# Reading a nanobody interface with a nitrogenase-associated protein

The target, a nitrogenase-associated protein from Bradyrhizobium: MATIIFYQKPGCATNARQIQALKSAGHNVIAQDILKKPWDAEELRGFFGNMPVGSWFNRAAPRIKSGEVNPDTIDAASALALMVGDPLLIRRPLIDVDGARCAGLDHEPVLSLLGRKTQDDLEGCLHEANRTRCPQM

The starting binder, a 119-residue nanobody: QVQLAETGGGLVQPGGARTLSCAASESILRFYNMGWYRQAPGKPRELVAEITFNGGKEYGDSLKGRFTISRDNAANTVNLQMNNLAPEDTALYYCNADSETFFREEDYWGQGTQVTVSS

Backbone model:
């Protein structure tokens, strides 16, 4: 059992599924609104580790869809400055597990906390979606 | 990897109509939000129309009533019907597919098809 701070966008169905998966694995999940947190650049940088700068972004954000912000060409300092001023640009979720930080559930330490069966089921579904679609219920 | 291909662009007279089609390389439309965006020279890319995986539709503010988006899952295409075209509709029209899966976000763009409205 771990204590997990999960920075989500409230109302996001995907974030809700992710939170429920961690709770079902037996963890204490504290959800926080990523849009209302007063981020600073140094704090935010700690979530991205060695990830490429382009993967730090929520690419569905309107400023990215319009081409105003280009995640593939922006440097790290500029990316963090934009995200501090506009948290909608931040990739969701940001996760803190007892002080260890990551972005997304496909990175440690959170990936291992999902449990092997859940990882296999969800990876199998994603694999089928890349070749065949997942069943809809 | 999903690949998107737009067709149906070209030269059209003012007041004319045109249908753009976006074909996907895989049977993906059930799981993706699909959209049309356009970019005129010197302007930012703007939303034209979006259709969510569950059928919800949204249009750019100045485009409602003239443009209609539809999804054809059997043909694996998303279509944009454009009516009463005007010179301000001249732009490169892009197809977009995005999905937010449990582990990652996916975002794909076509190369675009040019629509030119001139007398």
């Amino acid at each position: 059992m771990a204590t997990i701070i999960f920075y989500q966008k409230p109302g996001c169905a995907t974030n809700a599924r992710q939170i429920q998966a961690l709770k079902s694995a037996g963890h204490n999940v504290i959800a926080q609104d990523i849009l209302k947190k007063p981020w600073d650049a140094e704090e935010l940088r700690g979530f991205f580790g060695n990830m490429p700068v382009g993967s730090w972004f929520n690419r569905a954000a309107p400023r990215i869809k319009s081409g105003e912000v280009n995640p593939d060409t922006i440097d790290a300092a500029s990316a963090l400055a934009l995200m501090v001023g506009d948290p909608l640009l931040i990739r969701r979720p940001l996760i803190d597990v007892d002080g260890a930080r990551c972005a997304g559930l496909d990175h440690e330490p959170v990936l291992s906390l999902l449990g092997r069966k859940t990882q296999d089921d969800l990876e199998g579904c994603l694999h089928e979606a890349n070749r065949t679609r997942c069943p809809q219920m | 990897q999903v690949q998107l291909a737009e067709t149906g662009g070209g030269l059209v007279q003012p007041g004319g109509a045109r249908t753009l089609s976006c074909a996907a390389s895989e049977s993906i439309l059930r799981f993706y939000n699909m959209g049309w965006y356009r970019q005129a020279p010197g302007k930012p890319r703007e939303l034209v129309a979006e259709i969510t995986f569950n059928g919800g539709k949204e249009y750019g503010d100045s485009l409602k009533g003239r443009f209609t988006i539809s999804r054809d899952n059997a043909a694996n295409t998303v279509n944009l019907q454009m009516n009463n075209l005007a010179p301000e509709d001249t732009a490169l029209y892009y197809c977009n597919a995005d999905s937010e899966t449990f582990f990652r976000e996916e975002d794909y763009w076509g190369q675009g098809t040019q629509v030119t409205v001139s007398s």

Numbering is sequential along each chain, with no antibody scheme, and residues belong to the binder unless marked as the target's. All structures and outcomes here were computed, and none was measured in an assay.

At the start, the site had two main parts. Target K65 was surrounded by framework Y37, R45 and W109 and by N96, D98 and D107 of the CDR3 loop. Further along CDR3, F102 and F103 lay on a greasy patch formed largely by target A21, L105, L111, L114 and L122. Between these parts, E100 met target T14 and R92.

Each step tested substitutions against the baseline, the best design so far, and only an improvement replaced it.

## The leucine patch and the base of CDR3

Step 1 combined F31E with F103H. F31, in CDR1, had no stable contact, whereas F103 covered target L105, D106, L111, L114, L122 and E123. In this binder, the pair was predicted to reduce binding sharply. No reliable placement on the target emerged. A smaller, polar histidine probably suited the leucines poorly, although the new charge at 31 may also have mattered.

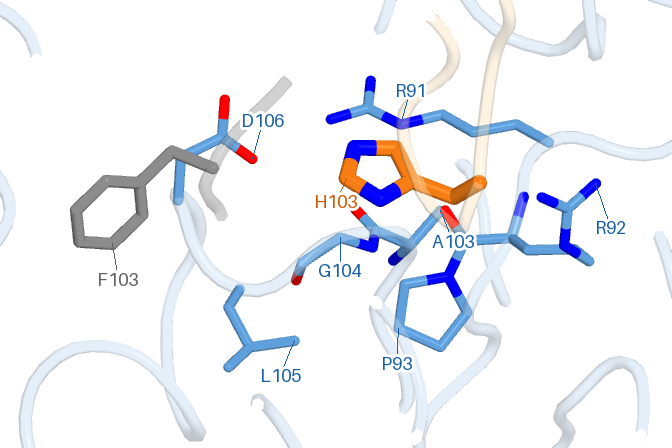
F103H overlaid on the earlier pose near target R92, L105 and D106, with the old side chain gray, the new one orange and target residues blue. Dashes in these pictures mark polar contacts in a single prediction; the text goes by what most predictions agree on, which may be fewer bonds.

Step 2 made L29T in CDR1 and S99R in CDR3, where neither original residue held onto the target. Predicted affinity improved, and this became the baseline. The new side chains made no lasting contact either, but the binder repositioned, adding a hydrogen bond from E100 to target T14 and a salt bridge from E105 to target R92. The benefit was presumably indirect, perhaps through loop shape.

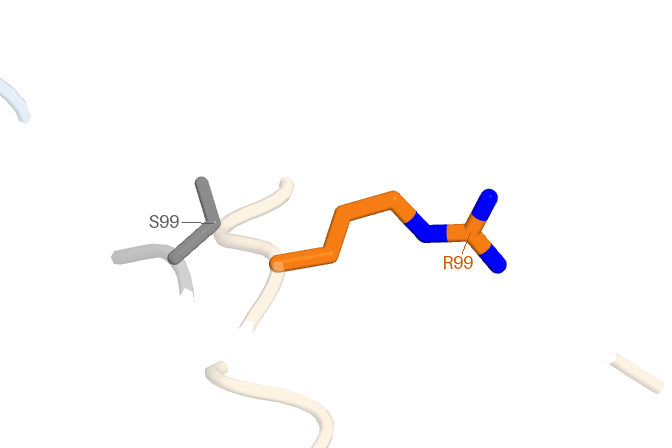
S99R, with no target residue near enough to be drawn.

## The rim: CDR1, CDR2 and the flanks of CDR3

Step 3 introduced R30Y and Y32M. R30 sat near the similarly charged target R131, and Y32 rested against target R133. Against the target, the variant was modelled as no change from the baseline. Y30 brushed target N130 through R133, while M32 lost hold. Relief of repulsion may have offset the lost aromatic contact, or both effects may have been small.

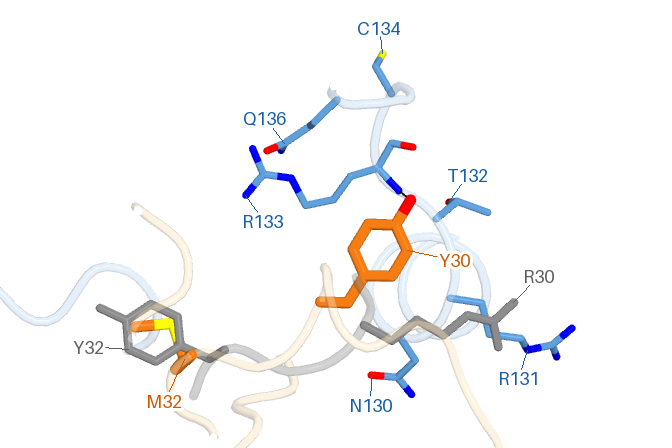
R30Y and Y32M beside target N130, R131, T132 and R133.

Step 4 paired F53S in CDR2 with D107N. F53 grazed target R133 and C134, and D107 by now only skimmed target K65. These substitutions were predicted to boost binding and were carried forward. S53 showed no stable contact, while N107 settled against target R59. Shedding a poorly buried ring and gaining a contact were both plausible reasons, but their shares could not be separated.

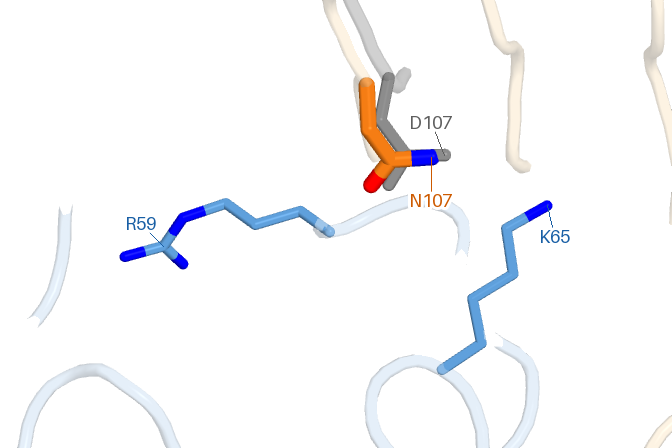
D107N with target R59 and K65.

Step 5 tried R30S and N107Q. R30 lightly touched target H127, and N107 lay against target R59. Computed affinity stayed at the baseline's level. S30 brushed target N130, and the longer Q107 reached target A60 as well as R59. Either amide seemed to fit this edge.

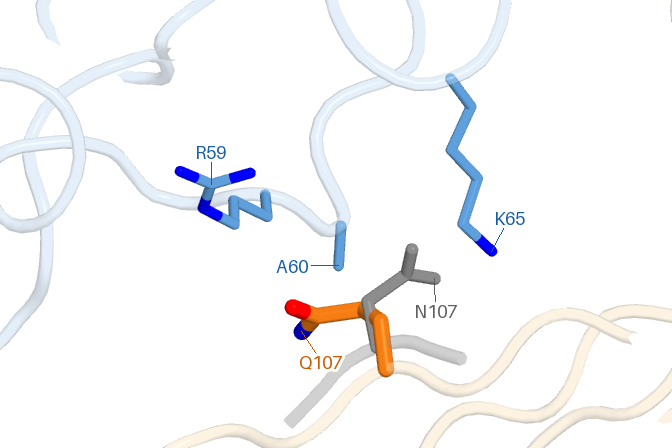
N107Q with target R59, A60 and K65.

Step 6 made K57T, at a CDR2 position out of contact, and E100D, at the hydrogen-bond partner of target T14. The prediction was no change from the baseline. T57 remained unengaged. D100 kept the bond, nestled against target T14 and added a backbone hydrogen bond to target N130, while N54 bonded to the backbone of target R131. These additions may have earned little because exposed polar groups already bond well to water.

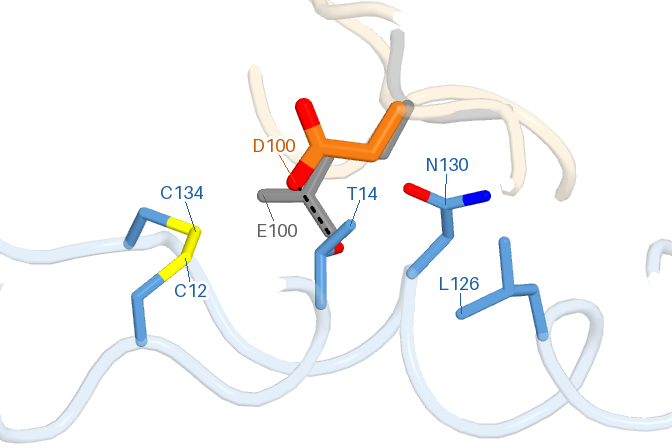
E100D near target T14, L126 and N130.

Step 7 combined R30L and N33H, replacing residues that only grazed target H127 and K65, respectively. The pair was not predicted to alter binding. L30 made no lasting contact, and H33 skimmed target K65 and Q136. Position 30 had now accepted aromatic, small polar and aliphatic side chains, suggesting that it contributed little.

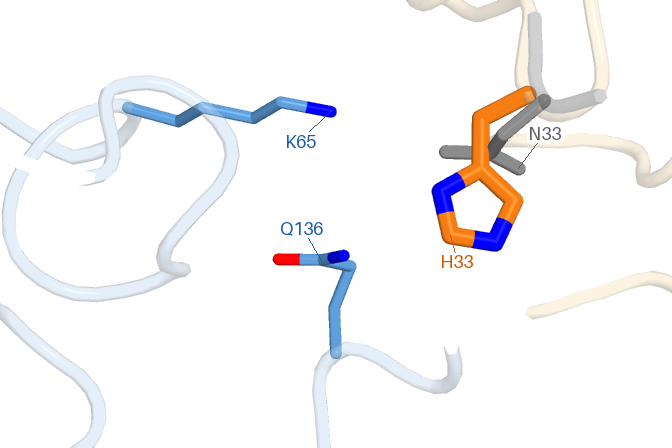
N33H with target K65 and Q136.

## The tip of CDR3

Step 8 introduced T101S and F102Y. T101 leaned on target E123. F102 lay against target Q18, A21, L105, L114 and L122, with backbone hydrogen bonds to target Q18 and E123. Predicted affinity fell below the baseline. S101 made only glancing contacts. Y102 kept the backbone bonds but traded target A21 and L114 for side-chain contact with E123 and L126, and R104 came near the positive target R91. The hydroxyl may have drawn the ring out of its greasy seat, though losing the methyl at 101 could also have hurt.

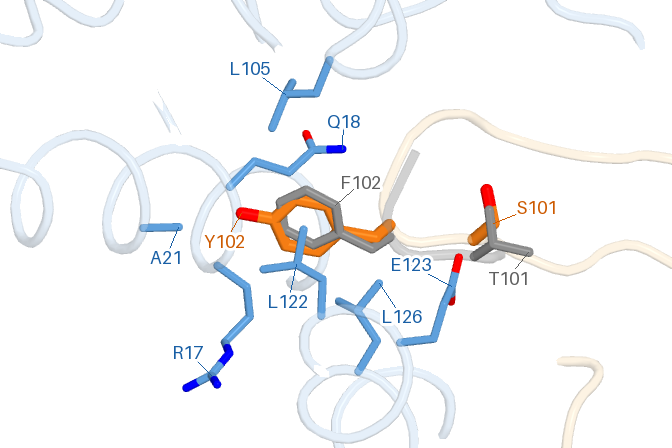
T101S and F102Y among target Q18, A21, L105, L122, E123 and L126.

Step 9 made E100N and F103W. E100 hydrogen-bonded to target T14, and F103 covered target L105, D106, L111, L114 and Q119. The variant was modelled as an improvement and became the baseline. N100 kept the bond and fitted against target T14, while W103 retained all those neighbours except Q119. E105 now also lay against target R92, although F102 lost its backbone bond to target E123. The broader indole probably covered the leucines better, but the neutral amide may have shared the credit.

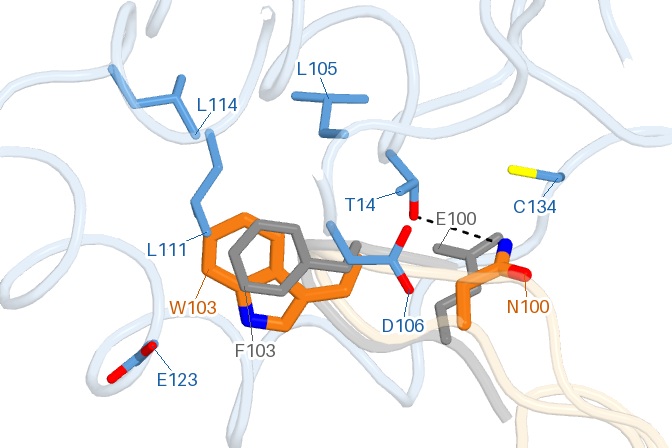
E100N and F103W with target T14, L105, D106, L111 and L114.

## Around target K65, R92 and R131

Step 10 tested Y32R and N33F. Y32 lay along target R131, T132 and R133, and N33 grazed target K65. Together they were predicted to reduce binding severely. R32 ended up near target R92, another positive charge, and F33 found no partner. The D98 salt bridge and N96 packing at target K65 disappeared, as did E105 packing against target R92. Since methionine had been tolerated at 32, repulsion or bulk at 33 seemed likelier causes than losing tyrosine alone.

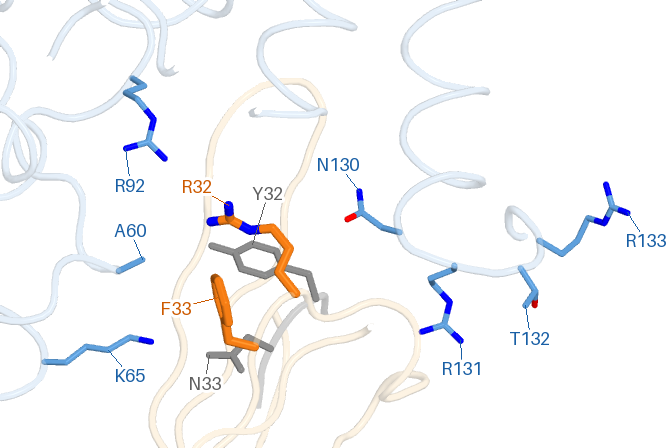
Y32R and N33F near target K65, R92, R131 and R133.

Step 11 combined S53A and N100P. In the current baseline, S53 hydrogen-bonded to the backbone of target R131, and N100 to target T14. Computed affinity diminished. A53 lost contact, P100 merely brushed target T14, and E105 no longer rested on target R92. Neither new side chain could hydrogen-bond, which probably mattered, and proline may also have strained the loop.

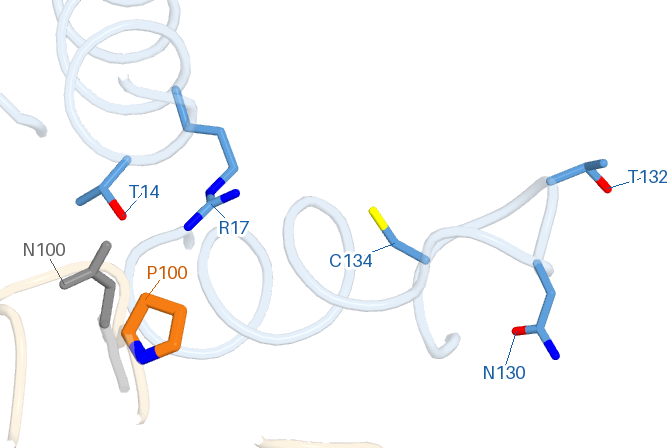
N100P near target T14, R17 and N130.

Step 12 made Y32D and D98F, changing the ring against target R131 through R133 and the acid paired with target K65. The prediction was a large regression from the baseline. The variant could not be placed with confidence, leaving no contacts to interpret. Replacing the lysine's counter-charge with a bulky ring was a plausible cause, though D32 could not be excluded.

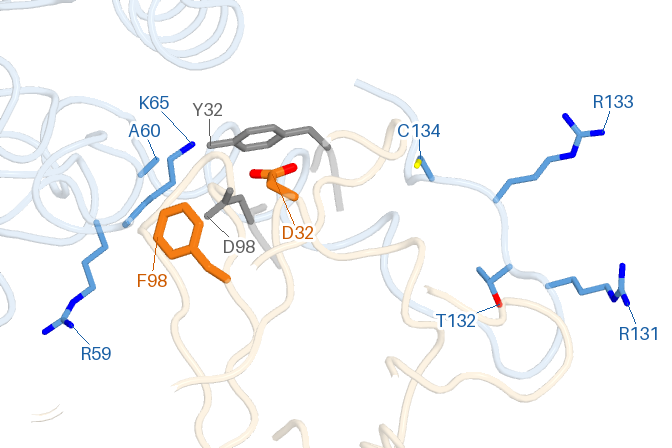
Y32D and D98F near target R59, A60, K65, R131 and R133.

## Along CDR3, from target D106 to K65

Step 13 tried R99N and R104K. R99 had no stable partner, while R104 formed a salt bridge with target D106. The pair was predicted to reduce binding. K104 kept the charge but lost the bridge, and E105 packing on target R92 lapsed. N99 grazed target N130, N100 gained a backbone bond to that residue, and W103 reached target Q119. Arginine's reach and forked head may have mattered at 104, or R99 may have supported the loop.

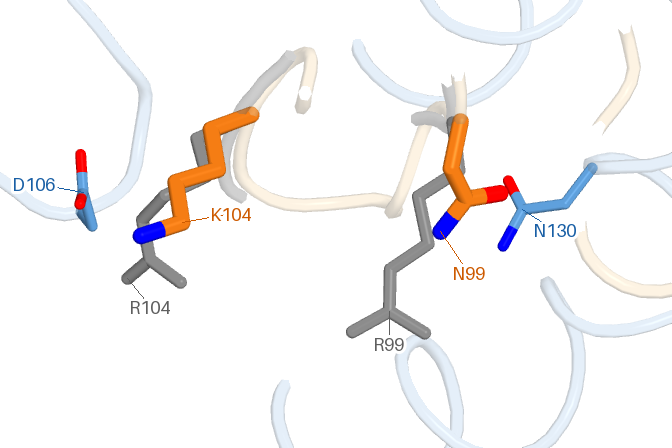
R99N and R104K with target D106 and N130.

Step 14 introduced D98Y and T101M. D98 paired with target K65, and T101 lightly touched target T14 and Q18. Predicted affinity dropped far below the baseline. Again no dependable complex emerged. An aromatic residue at 98 had now twice accompanied this result, with different companion substitutions, which pointed toward that position without isolating it.

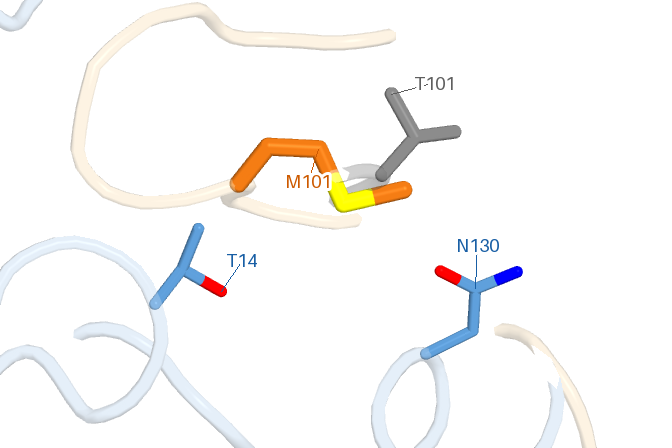
T101M overlaid on the earlier pose, with target T14 and N130.

Step 15 made R99D and W103Y. R99 was out of contact, and W103 spanned target L105, D106, L111 and L114. The variant was modelled as a major regression. D99 stayed unengaged, and Y103 kept only target L105 and D106. A salt bridge from E50 to target K65 was lost, along with E105 packing on target R92. Like histidine, tyrosine may have been too polar for the leucines, although charge reversal at 99 could also have disturbed the loop.

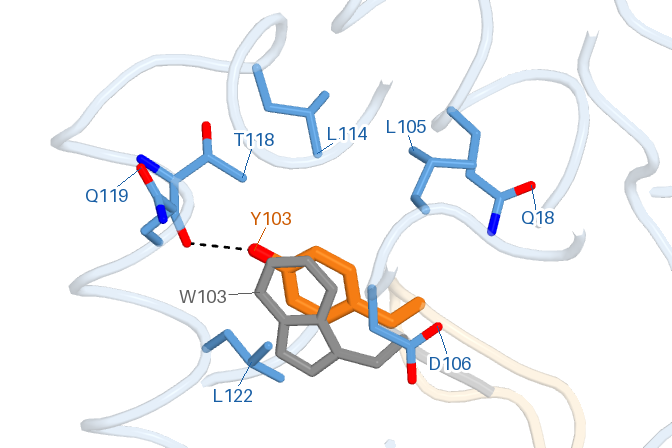
W103Y among target L105, D106, L114, Q119 and L122.

Step 16 paired N96W with N100Q. The two asparagines touched and hydrogen-bonded to target K65 and T14, respectively. These substitutions were predicted to weaken binding. Both replacements kept contact but lost the hydrogen bond. The binder moved, bringing W103 against target Q119 while breaking the R45 and E50 bonds to target K65 and the E105 packing on target R92. Tryptophan probably crowded the lysine, and glutamine may have been the wrong length for an amide at 100.

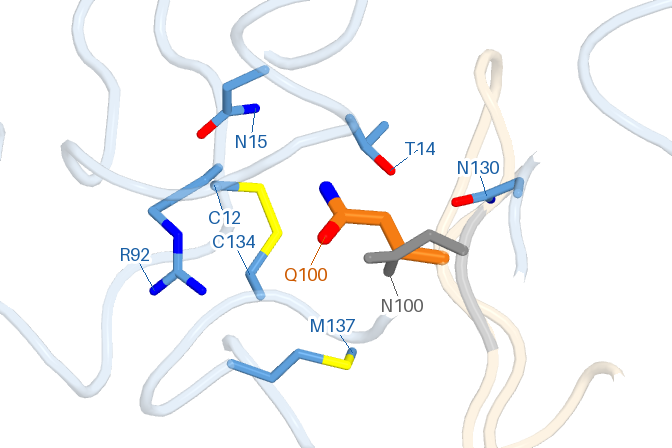
N100Q near target T14, N15, R92 and N130.

Step 17 combined N96W with D98I, replacing a hydrogen-bond partner and a salt-bridge partner of target K65. Computed affinity was lower than the baseline's. W96 lay against the lysine, I98 only grazed target A60, and E105 packing on target R92 was again lost. Y37 gained a hydrogen bond to target K65 and N107 reached target A60, but these apparently could not make up for the lysine's lost polar partners.

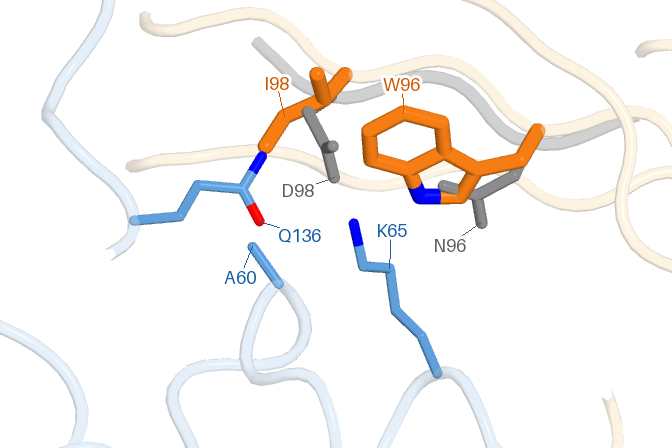
N96W and D98I with target A60, K65 and Q136.

## The whole interface

The best design came from step 9 and carried L29T, F53S, S99R, E100N, F103W and D107N. It was predicted to bind far better than the start, with moderate confidence in the modelled interface.

Its sequence: QVQLAETGGGLVQPGGARTLSCAASESITRFYNMGWYRQAPGKPRELVAEITSNGGKEYGDSLKGRFTISRDNAANTVNLQMNNLAPEDTALYYCNADRNTFWREENYWGQGTQVTVSS

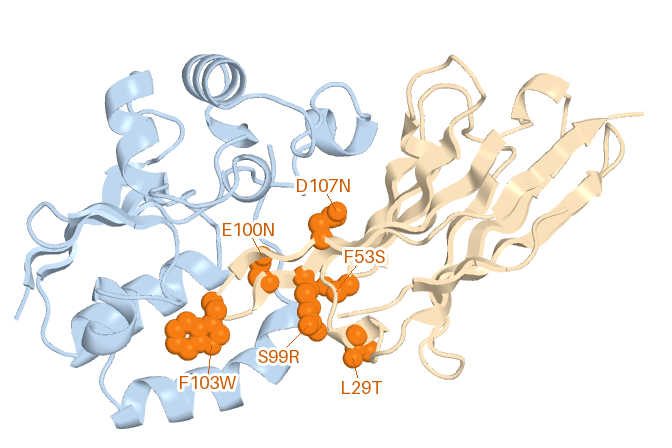
The final complex, with the target pale blue, the binder pale orange and side chains that differ from the start as orange spheres.

Because substitutions always came in pairs, individual preferences remained inferences. The predictions favored polar partners around target K65: acids at 98 and 50 and a small amide at 96, framed by Y37, R45 and W109. On the leucine patch they favored large hydrophobic rings, F102 and W103.

Around these anchors, they favored asparagine at 100 for target T14, though acids also bonded there, and a neutral amide at 107 for target R59. The best model also used R104 for target D106, E105 for target R92, and Y32 and S53 along target R131 through R133. Arginine at 99 was worth keeping despite its lack of contact, while position 30 was permissive.

The predictions disfavored bulky or greasy replacements at 96 and 98, tyrosine at 102 or 103, histidine at 103, proline or glutamine at 100, lysine at 104 and charged residues at 32. Keeping the lysine's partners and covering the leucines appeared to matter more than adding contacts at the rim.